Tuning a nanobody against a bacterial nucleotidyl transferase domain

The starting design was a 125-residue nanobody that sat with its framework against a helix of its target, a bacterial polymerase nucleotidyl transferase domain-containing protein, while CDR3 reached toward a neighboring strand and loop. All structures and outcomes here were computed by a prediction model, not measured.

Target sequence: MNKKRNSIDCIKIKVAPILKNAGVLNASIFGSFARGEQTETSDVDLLVEFPQGKTLFDLVDLKMRLEEVLGTRVDVVTPNALSPKLLPFIQNELIPIL

Starting nanobody: DVQLVESGGGSVQAGGSLRLSCAASGKGSRVKEMGWFRQAPGKEREGVAAGDFETGSTYYADSVKGRFTVSLDNAENTVYLQMNSLKPEDTALYYCAAEIIHRLSGGQPIDKIYWGQGTQVTVSS

Structure prediction before any mutation:
Amino acid sequence: MNKKRNSIDCIKIKVAPILKNAGVLNASIFGSFARGEQTETSDVDLLVEFPQGKTLFDLVDLKMRLEEVLGTRVDVVTPNALSPKLLPFIQNELIPIL
Amino acid sequence: DVQLVESGGGSVQAGGSLRLSCAASGKGSRVKEMGWFRQAPGKEREGVAAGDFETGSTYYADSVKGRFTVSLDNAENTVYLQMNSLKPEDTALYYCAAEIIHRLSGGQPIDKIYWGQGTQVTVSS
């Protein structure tokens, strides 16, 4: 387990190749990392836009690759999970990484 | 909170059969997909079989096609794996996984992957 905390810049560098290899169309950090409120136990929250036809196999593989490289839990959220109530809270905090 | 409970693992001789089941529980959850993954010692976790609750589509790893059948019970948020013609190379810890839309306090939906604790399948020669 890596002892160092992941910075946003470190996250971008580590995950960008993985996201590109998985065919991700767009990705952003949100949540505690985007707000600068993260702790050592905080999950990394990513909003990820997949091409159509991606499966649970693809989603699990992406999550596993990301967690390996970051050394922490990663929550992957897709646009289908966004609601009108959630959208105002995260629109201003999205930090593009892809 | 969401829990996945697997059952049905065990030991069997090559050529035998086992049936796994996994139920997702939790109020306010909508299951999108459920499936099975496995991890043998020294190997990465790999997909075995899965199904989409919205479309009814199922799919399989090449190594299990024709031998394993995944089935879904939408009403019970349950996935089954019928494993026939088992081989020693099928020996692994089998995990249930689900992609679930879950609502946080405040009503915000998230689409997350949940995992079971795993059930051991051992196939002897």

Numbering runs sequentially along each chain, without an antibody scheme. The nanobody's Phe37, Ile113 and Trp115 covered a hydrophobic patch formed by target Leu56, Phe57, Leu59 and Val60. Its Glu33 and Tyr59 hydrogen-bonded to the backbone of target Leu56, and its Glu44 formed a salt bridge with target Arg65. Each variant added nanobody mutations to the running best, initially this design.

The first variant, Tyr59Phe + Gln108Lys, was a poorer predicted binder. Without its hydroxyl, CDR2 residue 59 still touched target Thr55 but lost the Leu56 hydrogen bond and the Phe57 contact. In CDR3, Lys108 gave up glutamine's contact with target Leu86. Either mutation could have been responsible.

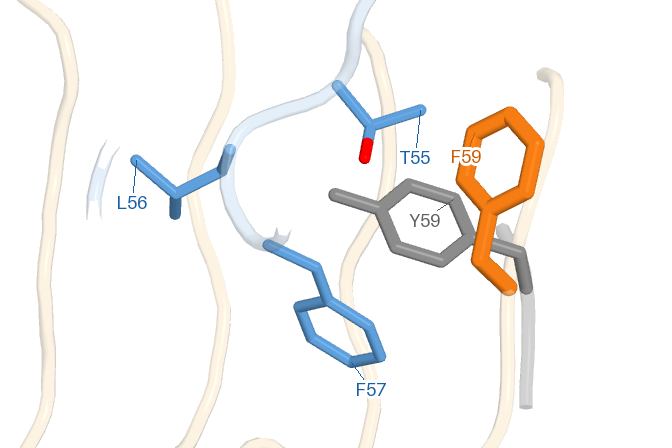
Tyr59Phe beside target Thr55, Leu56 and Phe57, with the old side chain gray, the new one orange and target residues blue. Throughout, dashed lines are the polar contacts of just the one model drawn; the text counts only contacts that most of the models share.

For Glu33Asn + Tyr59Phe, the predicted effect was negative. The shorter Asn33 in CDR1 still rested against target Leu56, but neither mutated residue hydrogen-bonded to its backbone. Losing both bonds together may have loosened this edge of the interface.

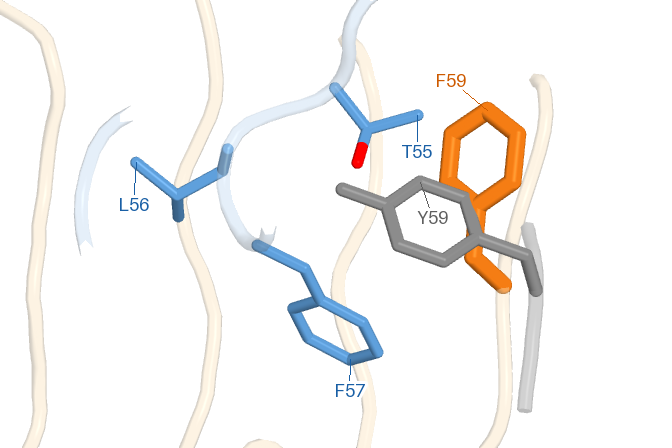
Tyr59Phe with target Thr55, Leu56 and Phe57.

Glu33Pro + Ala50Val was predicted to be strongly deleterious. Glu33 had bonded to target Leu56 and CDR2's Ala50 had touched target Phe57, but the variant could not be placed reliably. Proline cannot offer a side-chain hydrogen bond and valine adds bulk, so both were plausible causes.

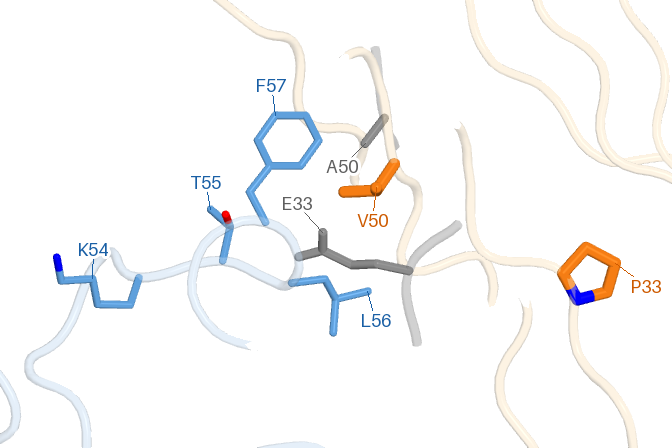
Glu33Pro and Ala50Val near target Lys54, Thr55, Leu56 and Phe57.

Gly35Lys + Asp111Glu gave a far poorer predicted binder, with no dependable pose. Gly35, in CDR1, had grazed target Leu56, and Asp111, in CDR3, had hydrogen-bonded to target Thr78. A long, charged lysine may fit badly beside the hydrophobic patch, though its effect was not isolated.

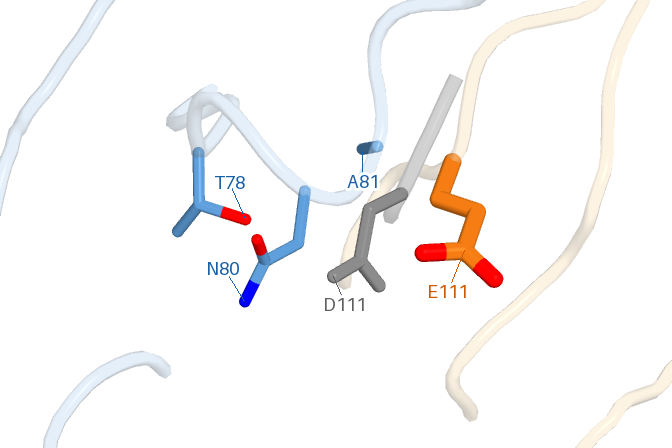
Asp111Glu near target Thr78, Asn80 and Ala81.

Lys112Ala, in CDR3, had a large negative predicted effect. The lysine had sat near target Arg73, so removing its charge might have relieved repulsion. Instead, the modelled complex became uncertain, which that contact does not explain.

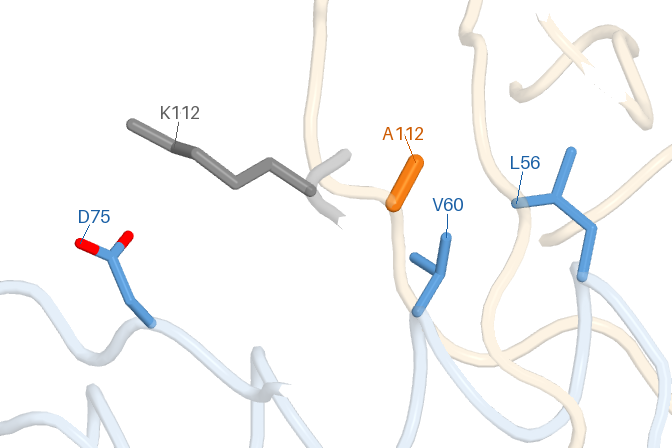
Lys112Ala laid onto the earlier design's pose, with target Leu56, Val60 and Asp75.

Glu33Gln + Asp111Ala was predicted to be beneficial and became the running best. Gln33 kept both the packing and the backbone hydrogen bond with target Leu56. Ala111 lost aspartate's bond to target Thr78 and only brushed Val76, Val77 and Ala81, while nanobody Gln108 left target Leu86. Shedding two negative charges may have made the surface easier to bury, but neither mutation can be credited alone.

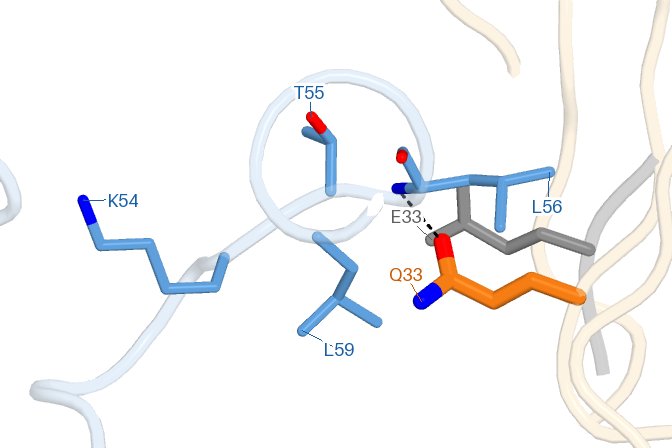
Glu33Gln among target Lys54, Thr55, Leu56 and Leu59.

The CDR3 pair Ala97Met + Ile110Pro made a poorer predicted binder. Methionine reached target Leu56 and Val60, where alanine had only skimmed Leu56, and proline kept isoleucine's contact with target Val77. However, nanobody Gln33 lost its hydrogen bond to target Leu56, Phe37 lost its packing there, and Glu44 came off target Met64. The added bulk may have displaced existing contacts.

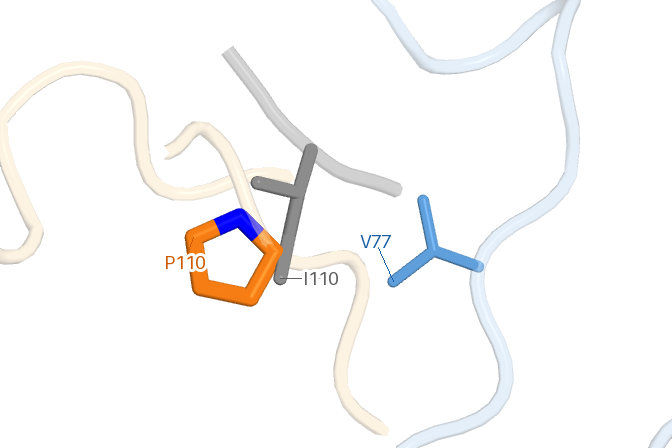
Ile110Pro against target Val77.

With Gly35Glu alone, the predicted effect was strongly negative. Glycine had lain just within reach of target Leu56, and glutamate left no trustworthy binding geometry. Its size, its charge or the loss of glycine's backbone freedom could account for this.

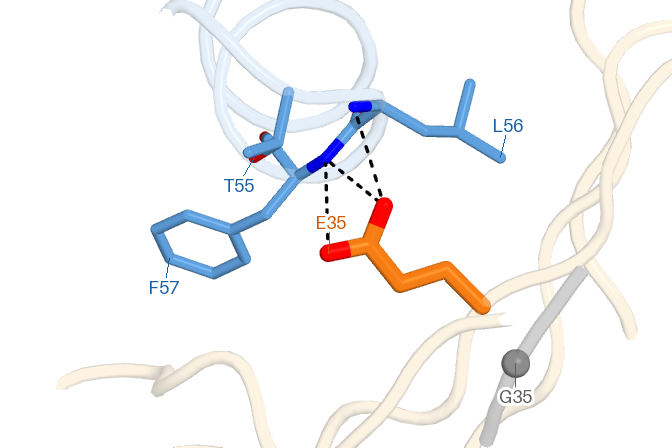
Gly35Glu beside target Thr55, Leu56 and Phe57.

Pro109Glu produced a better predicted binder and was carried forward. This CDR3 position traded contact with target Leu86 for packing and hydrogen bonding with target Asn80, including a bond between the two backbones. Proline restricts the backbone and lacks an amide hydrogen, so replacing it may have let the loop settle. Nanobody Ile101 also reached target Asn80, Gln33 bonded to the backbone of target Lys54, and Lys112 shifted its packing from target Asp75 to Val77.

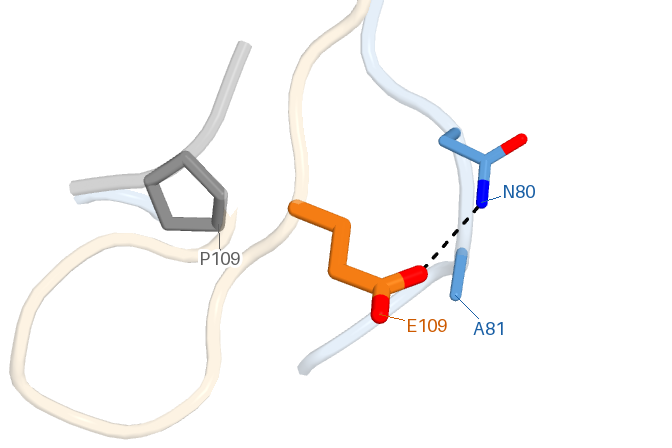
Pro109Glu near target Asn80 and Ala81, with the old binder laid onto the new pose.

Tyr59Asn was predicted to be neutral and was not kept. Like phenylalanine earlier, asparagine retained only the target Thr55 contact, but here nanobody Ala50 gained packing with target Phe57, and Ile113 with target Val60. Those gains may have compensated, and tyrosine's hydrogen bond appeared dispensable in this background.

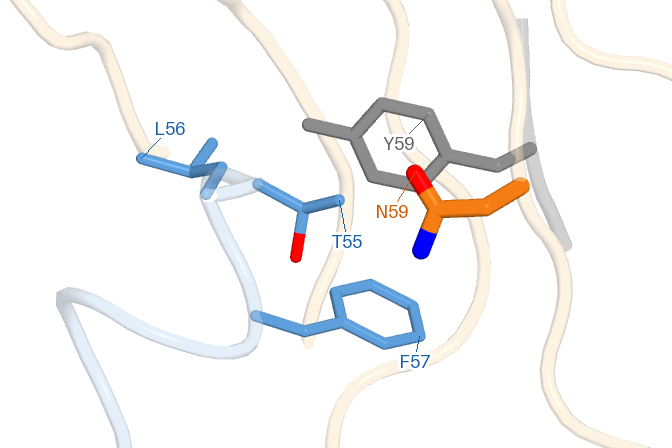
Tyr59Asn alongside target Thr55, Leu56 and Phe57.

Arg30Trp + Gly35Ser, both in CDR1, yielded a much poorer predicted binder that had no reliable placement. The original residues had made only glancing contact with target Asn80 and Leu56, respectively. The result fitted a need for glycine at position 35, although the tryptophan could also have contributed.

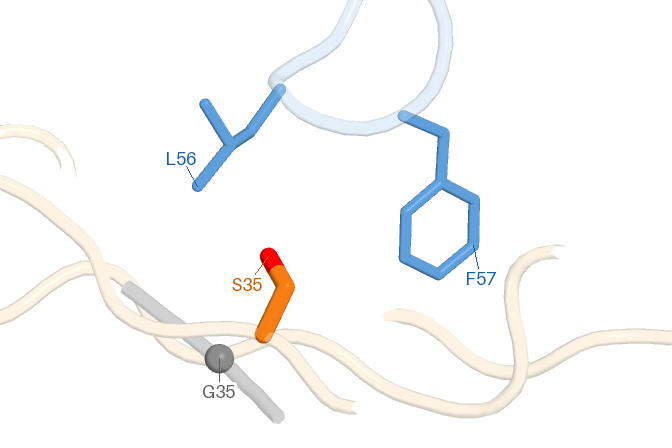
Gly35Ser next to target Leu56 and Phe57.

The predicted effect of Glu99Leu + Gly106Glu was positive, and both CDR3 mutations joined the running best. Residue 99 lay against target Leu59 before and after, whereas residue 106 had no consistent partner in either form. Leucine plausibly suited that hydrophobic neighbor better than a carboxylate did, but it was not tested alone. Nanobody Lys32 gained a hydrogen bond to target Asn80 and Ile113 met target Val60, while Gln33 lost its bond to target Lys54 and Ala50 left target Leu56.

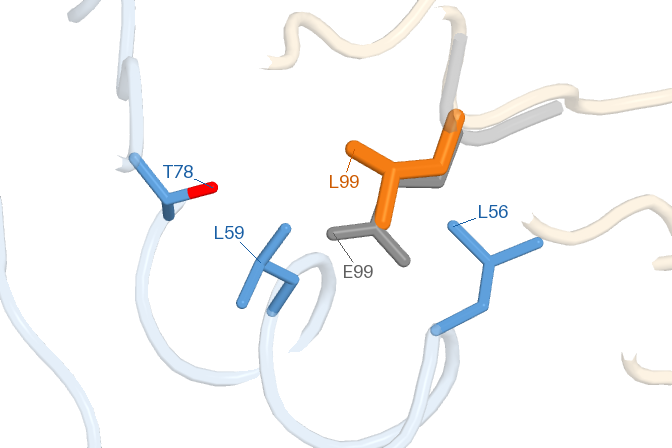
Glu99Leu with target Leu56, Leu59 and Thr78.

Ile101Val left predicted binding about the same, so isoleucine stayed. Both side chains leaned on target Asn80 from CDR3, suggesting that isoleucine's extra carbon added little.

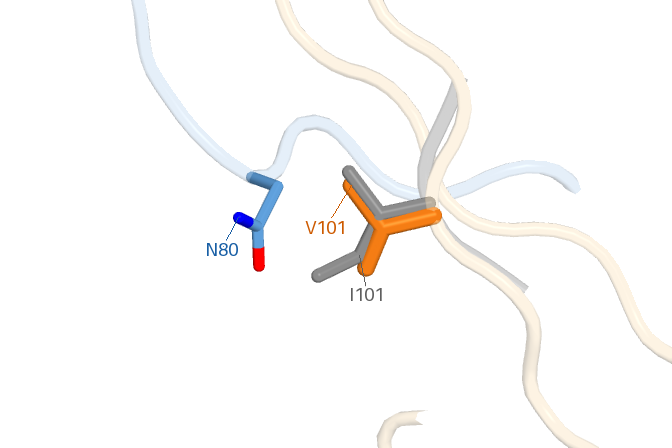
Ile101Val beside target Asn80.

Ala50Tyr + Ser105Asn was predicted to be deleterious. Where alanine had only grazed target Phe57, tyrosine spread across Thr55, Leu56 and Phe57. It may have crowded nanobody Tyr59, which lost its Thr55 contact and Leu56 hydrogen bond. In CDR3, residue 105 lost a faint contact with target Phe89, and the bond from nanobody Lys32 to target Asn80 also disappeared.

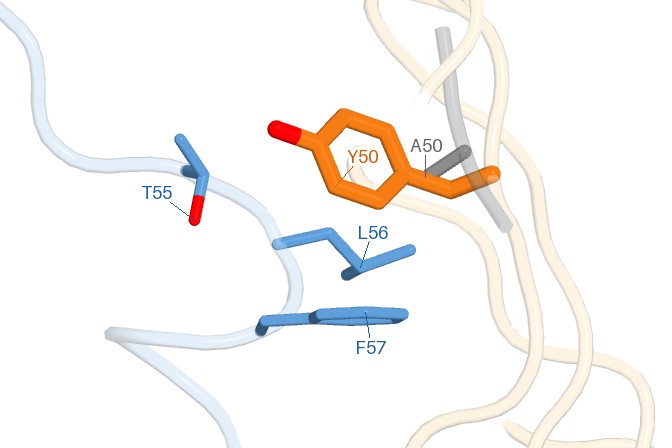
Ala50Tyr against target Thr55, Leu56 and Phe57.

For Gln33Tyr + Glu109Asp, the predicted effect was strongly negative, and no convincing complex emerged. Gln33 had hydrogen-bonded to target Leu56, and Glu109 to target Asn80. A bulky ring at one site and a shorter acid at the other may have disturbed both anchors.

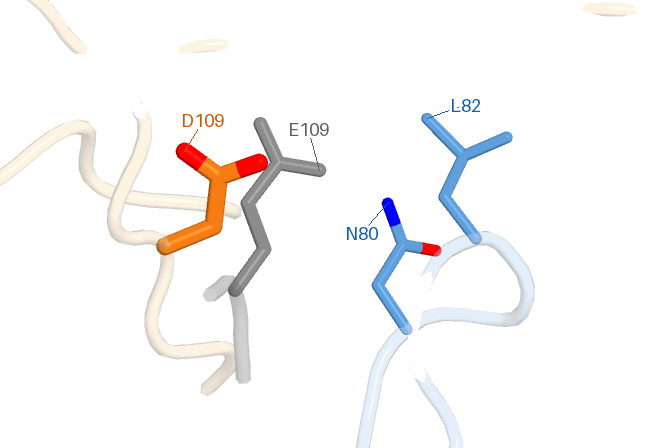
Glu109Asp laid onto the earlier design's pose, near target Asn80 and Leu82.

Ile101His + Ser105Asp was a poorer predicted binder. Histidine did not maintain isoleucine's packing against target Asn80, and aspartate lost serine's light touch on target Phe89. Nanobody Lys32 also let go of Asn80. New contacts from nanobody Leu104 to target Leu87 and from Ile113 to target Leu56 apparently did not make up the difference.

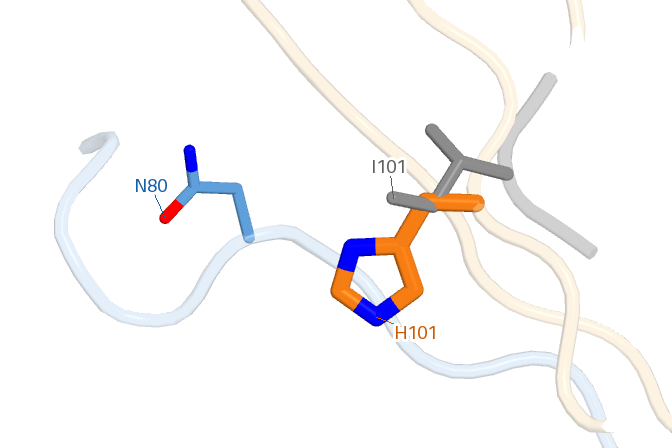
Ile101His near target Asn80.

Gln108Val + Ala111Leu was predicted to be neutral, leaving the running best unchanged. Residue 108 moved from target Phe89 to Leu86. Leu111 preserved the backbone-to-backbone hydrogen bond that alanine by then made with target Thr78, and added packing against Thr78 and Asn80. Loss of the bond between nanobody Lys32 and Asn80 may have offset that gain.

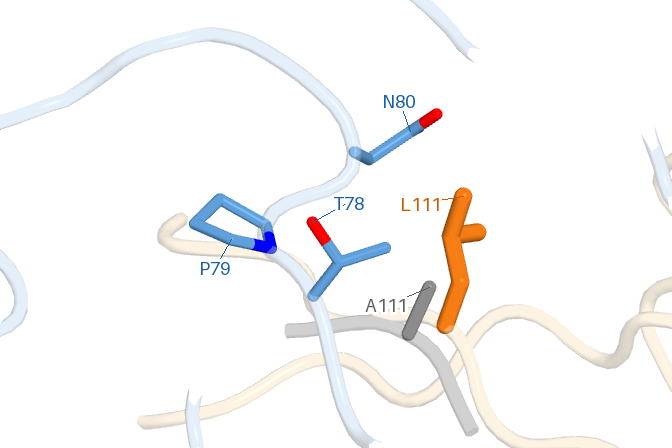
Ala111Leu beside target Thr78, Pro79 and Asn80.

Ala111Tyr had a negative predicted effect. Tyrosine kept the backbone bond to target Thr78, packed against Thr78 and Asn80, and hydrogen-bonded to Asn80, while nanobody Lys32 lost its own bond there. The neutral leucine variant had lost that bond too, so the contacts do not fully explain the decline.

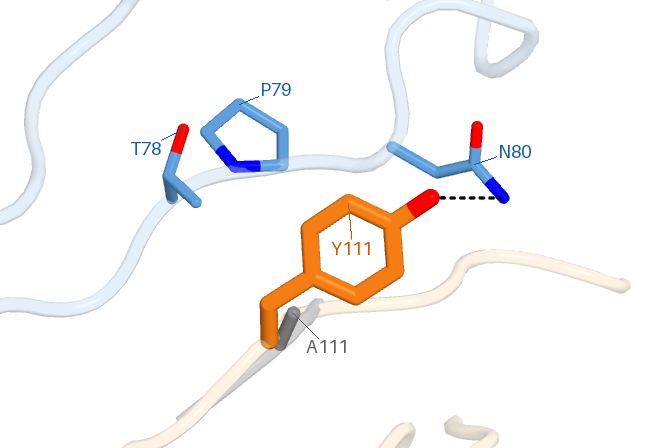
Ala111Tyr beside target Thr78, Pro79 and Asn80.

Ile110Asn was predicted to be deleterious. Asparagine still touched target Val77, as isoleucine had, but the adjacent nanobody Glu109 lost its packing against target Asn80. A polar amide was probably a poorer match for valine's hydrocarbon surface.

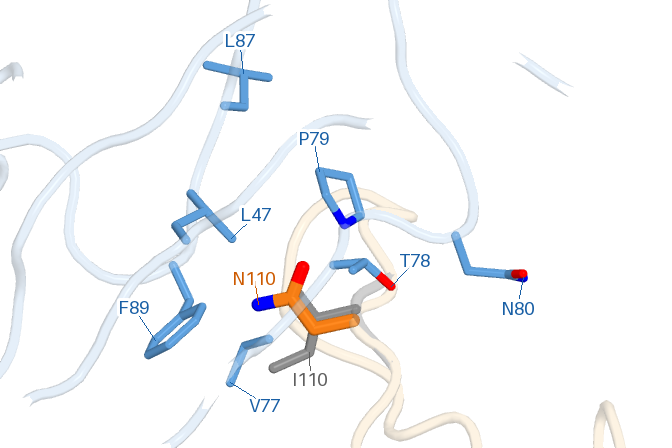
Ile110Asn among target residues including Leu47, Val77, Leu87 and Phe89.

The best design overall carried Glu33Gln + Glu99Leu + Gly106Glu + Pro109Glu + Asp111Ala. It was a far better predicted binder than the start, with a confidently modelled interface.

Final nanobody: DVQLVESGGGSVQAGGSLRLSCAASGKGSRVKQMGWFRQAPGKEREGVAAGDFETGSTYYADSVKGRFTVSLDNAENTVYLQMNSLKPEDTALYYCAALIIHRLSEGQEIAKIYWGQGTQVTVSS

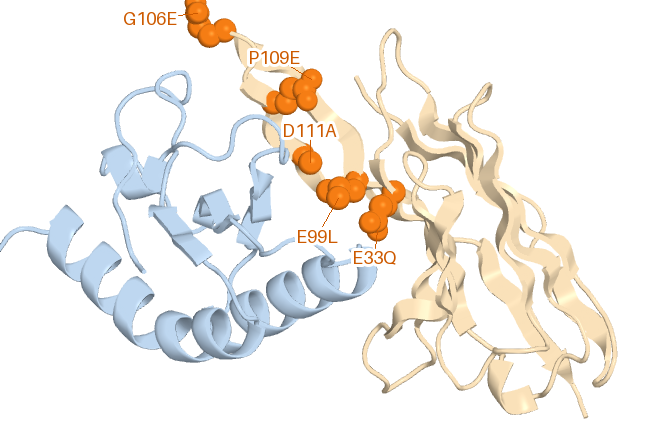
The final complex, with the target pale blue, the nanobody pale orange and side chains that differ from the start as orange spheres.

Against this target, the predictions favor hydrophobic cover for the helical patch of Leu56, Phe57, Leu59 and Val60, supplied here by nanobody Phe37, Leu99, Ile113 and Trp115. At its edge, they favor a residue at position 33 that can hydrogen-bond to the target Leu56 backbone, as glutamine did. Nanobody Tyr59 shared that job, although asparagine was tolerated in its place.

Along the target's strand and loop, the predictions favor a CDR3 that pairs its backbone with Thr78 and Asn80, using Ala111 and Glu109, with aliphatic side chains at 101 and 110. They also favor keeping Lys112, which ended in a salt bridge with target Asp75. Polar links from nanobody Lys32 to target Asn80 and from Glu44 to target Arg65 rounded out the modelled interface.

The predictions argue against replacing Gly35, putting a polar amide at 110 or placing tyrosine at 111. More tentatively, since these came in pairs, they disfavor proline or tyrosine at 33 and extra bulk at 50 or 97. Larger side chains there and at 111 often made new contacts while established hydrogen bonds were lost, and predicted binding did not improve.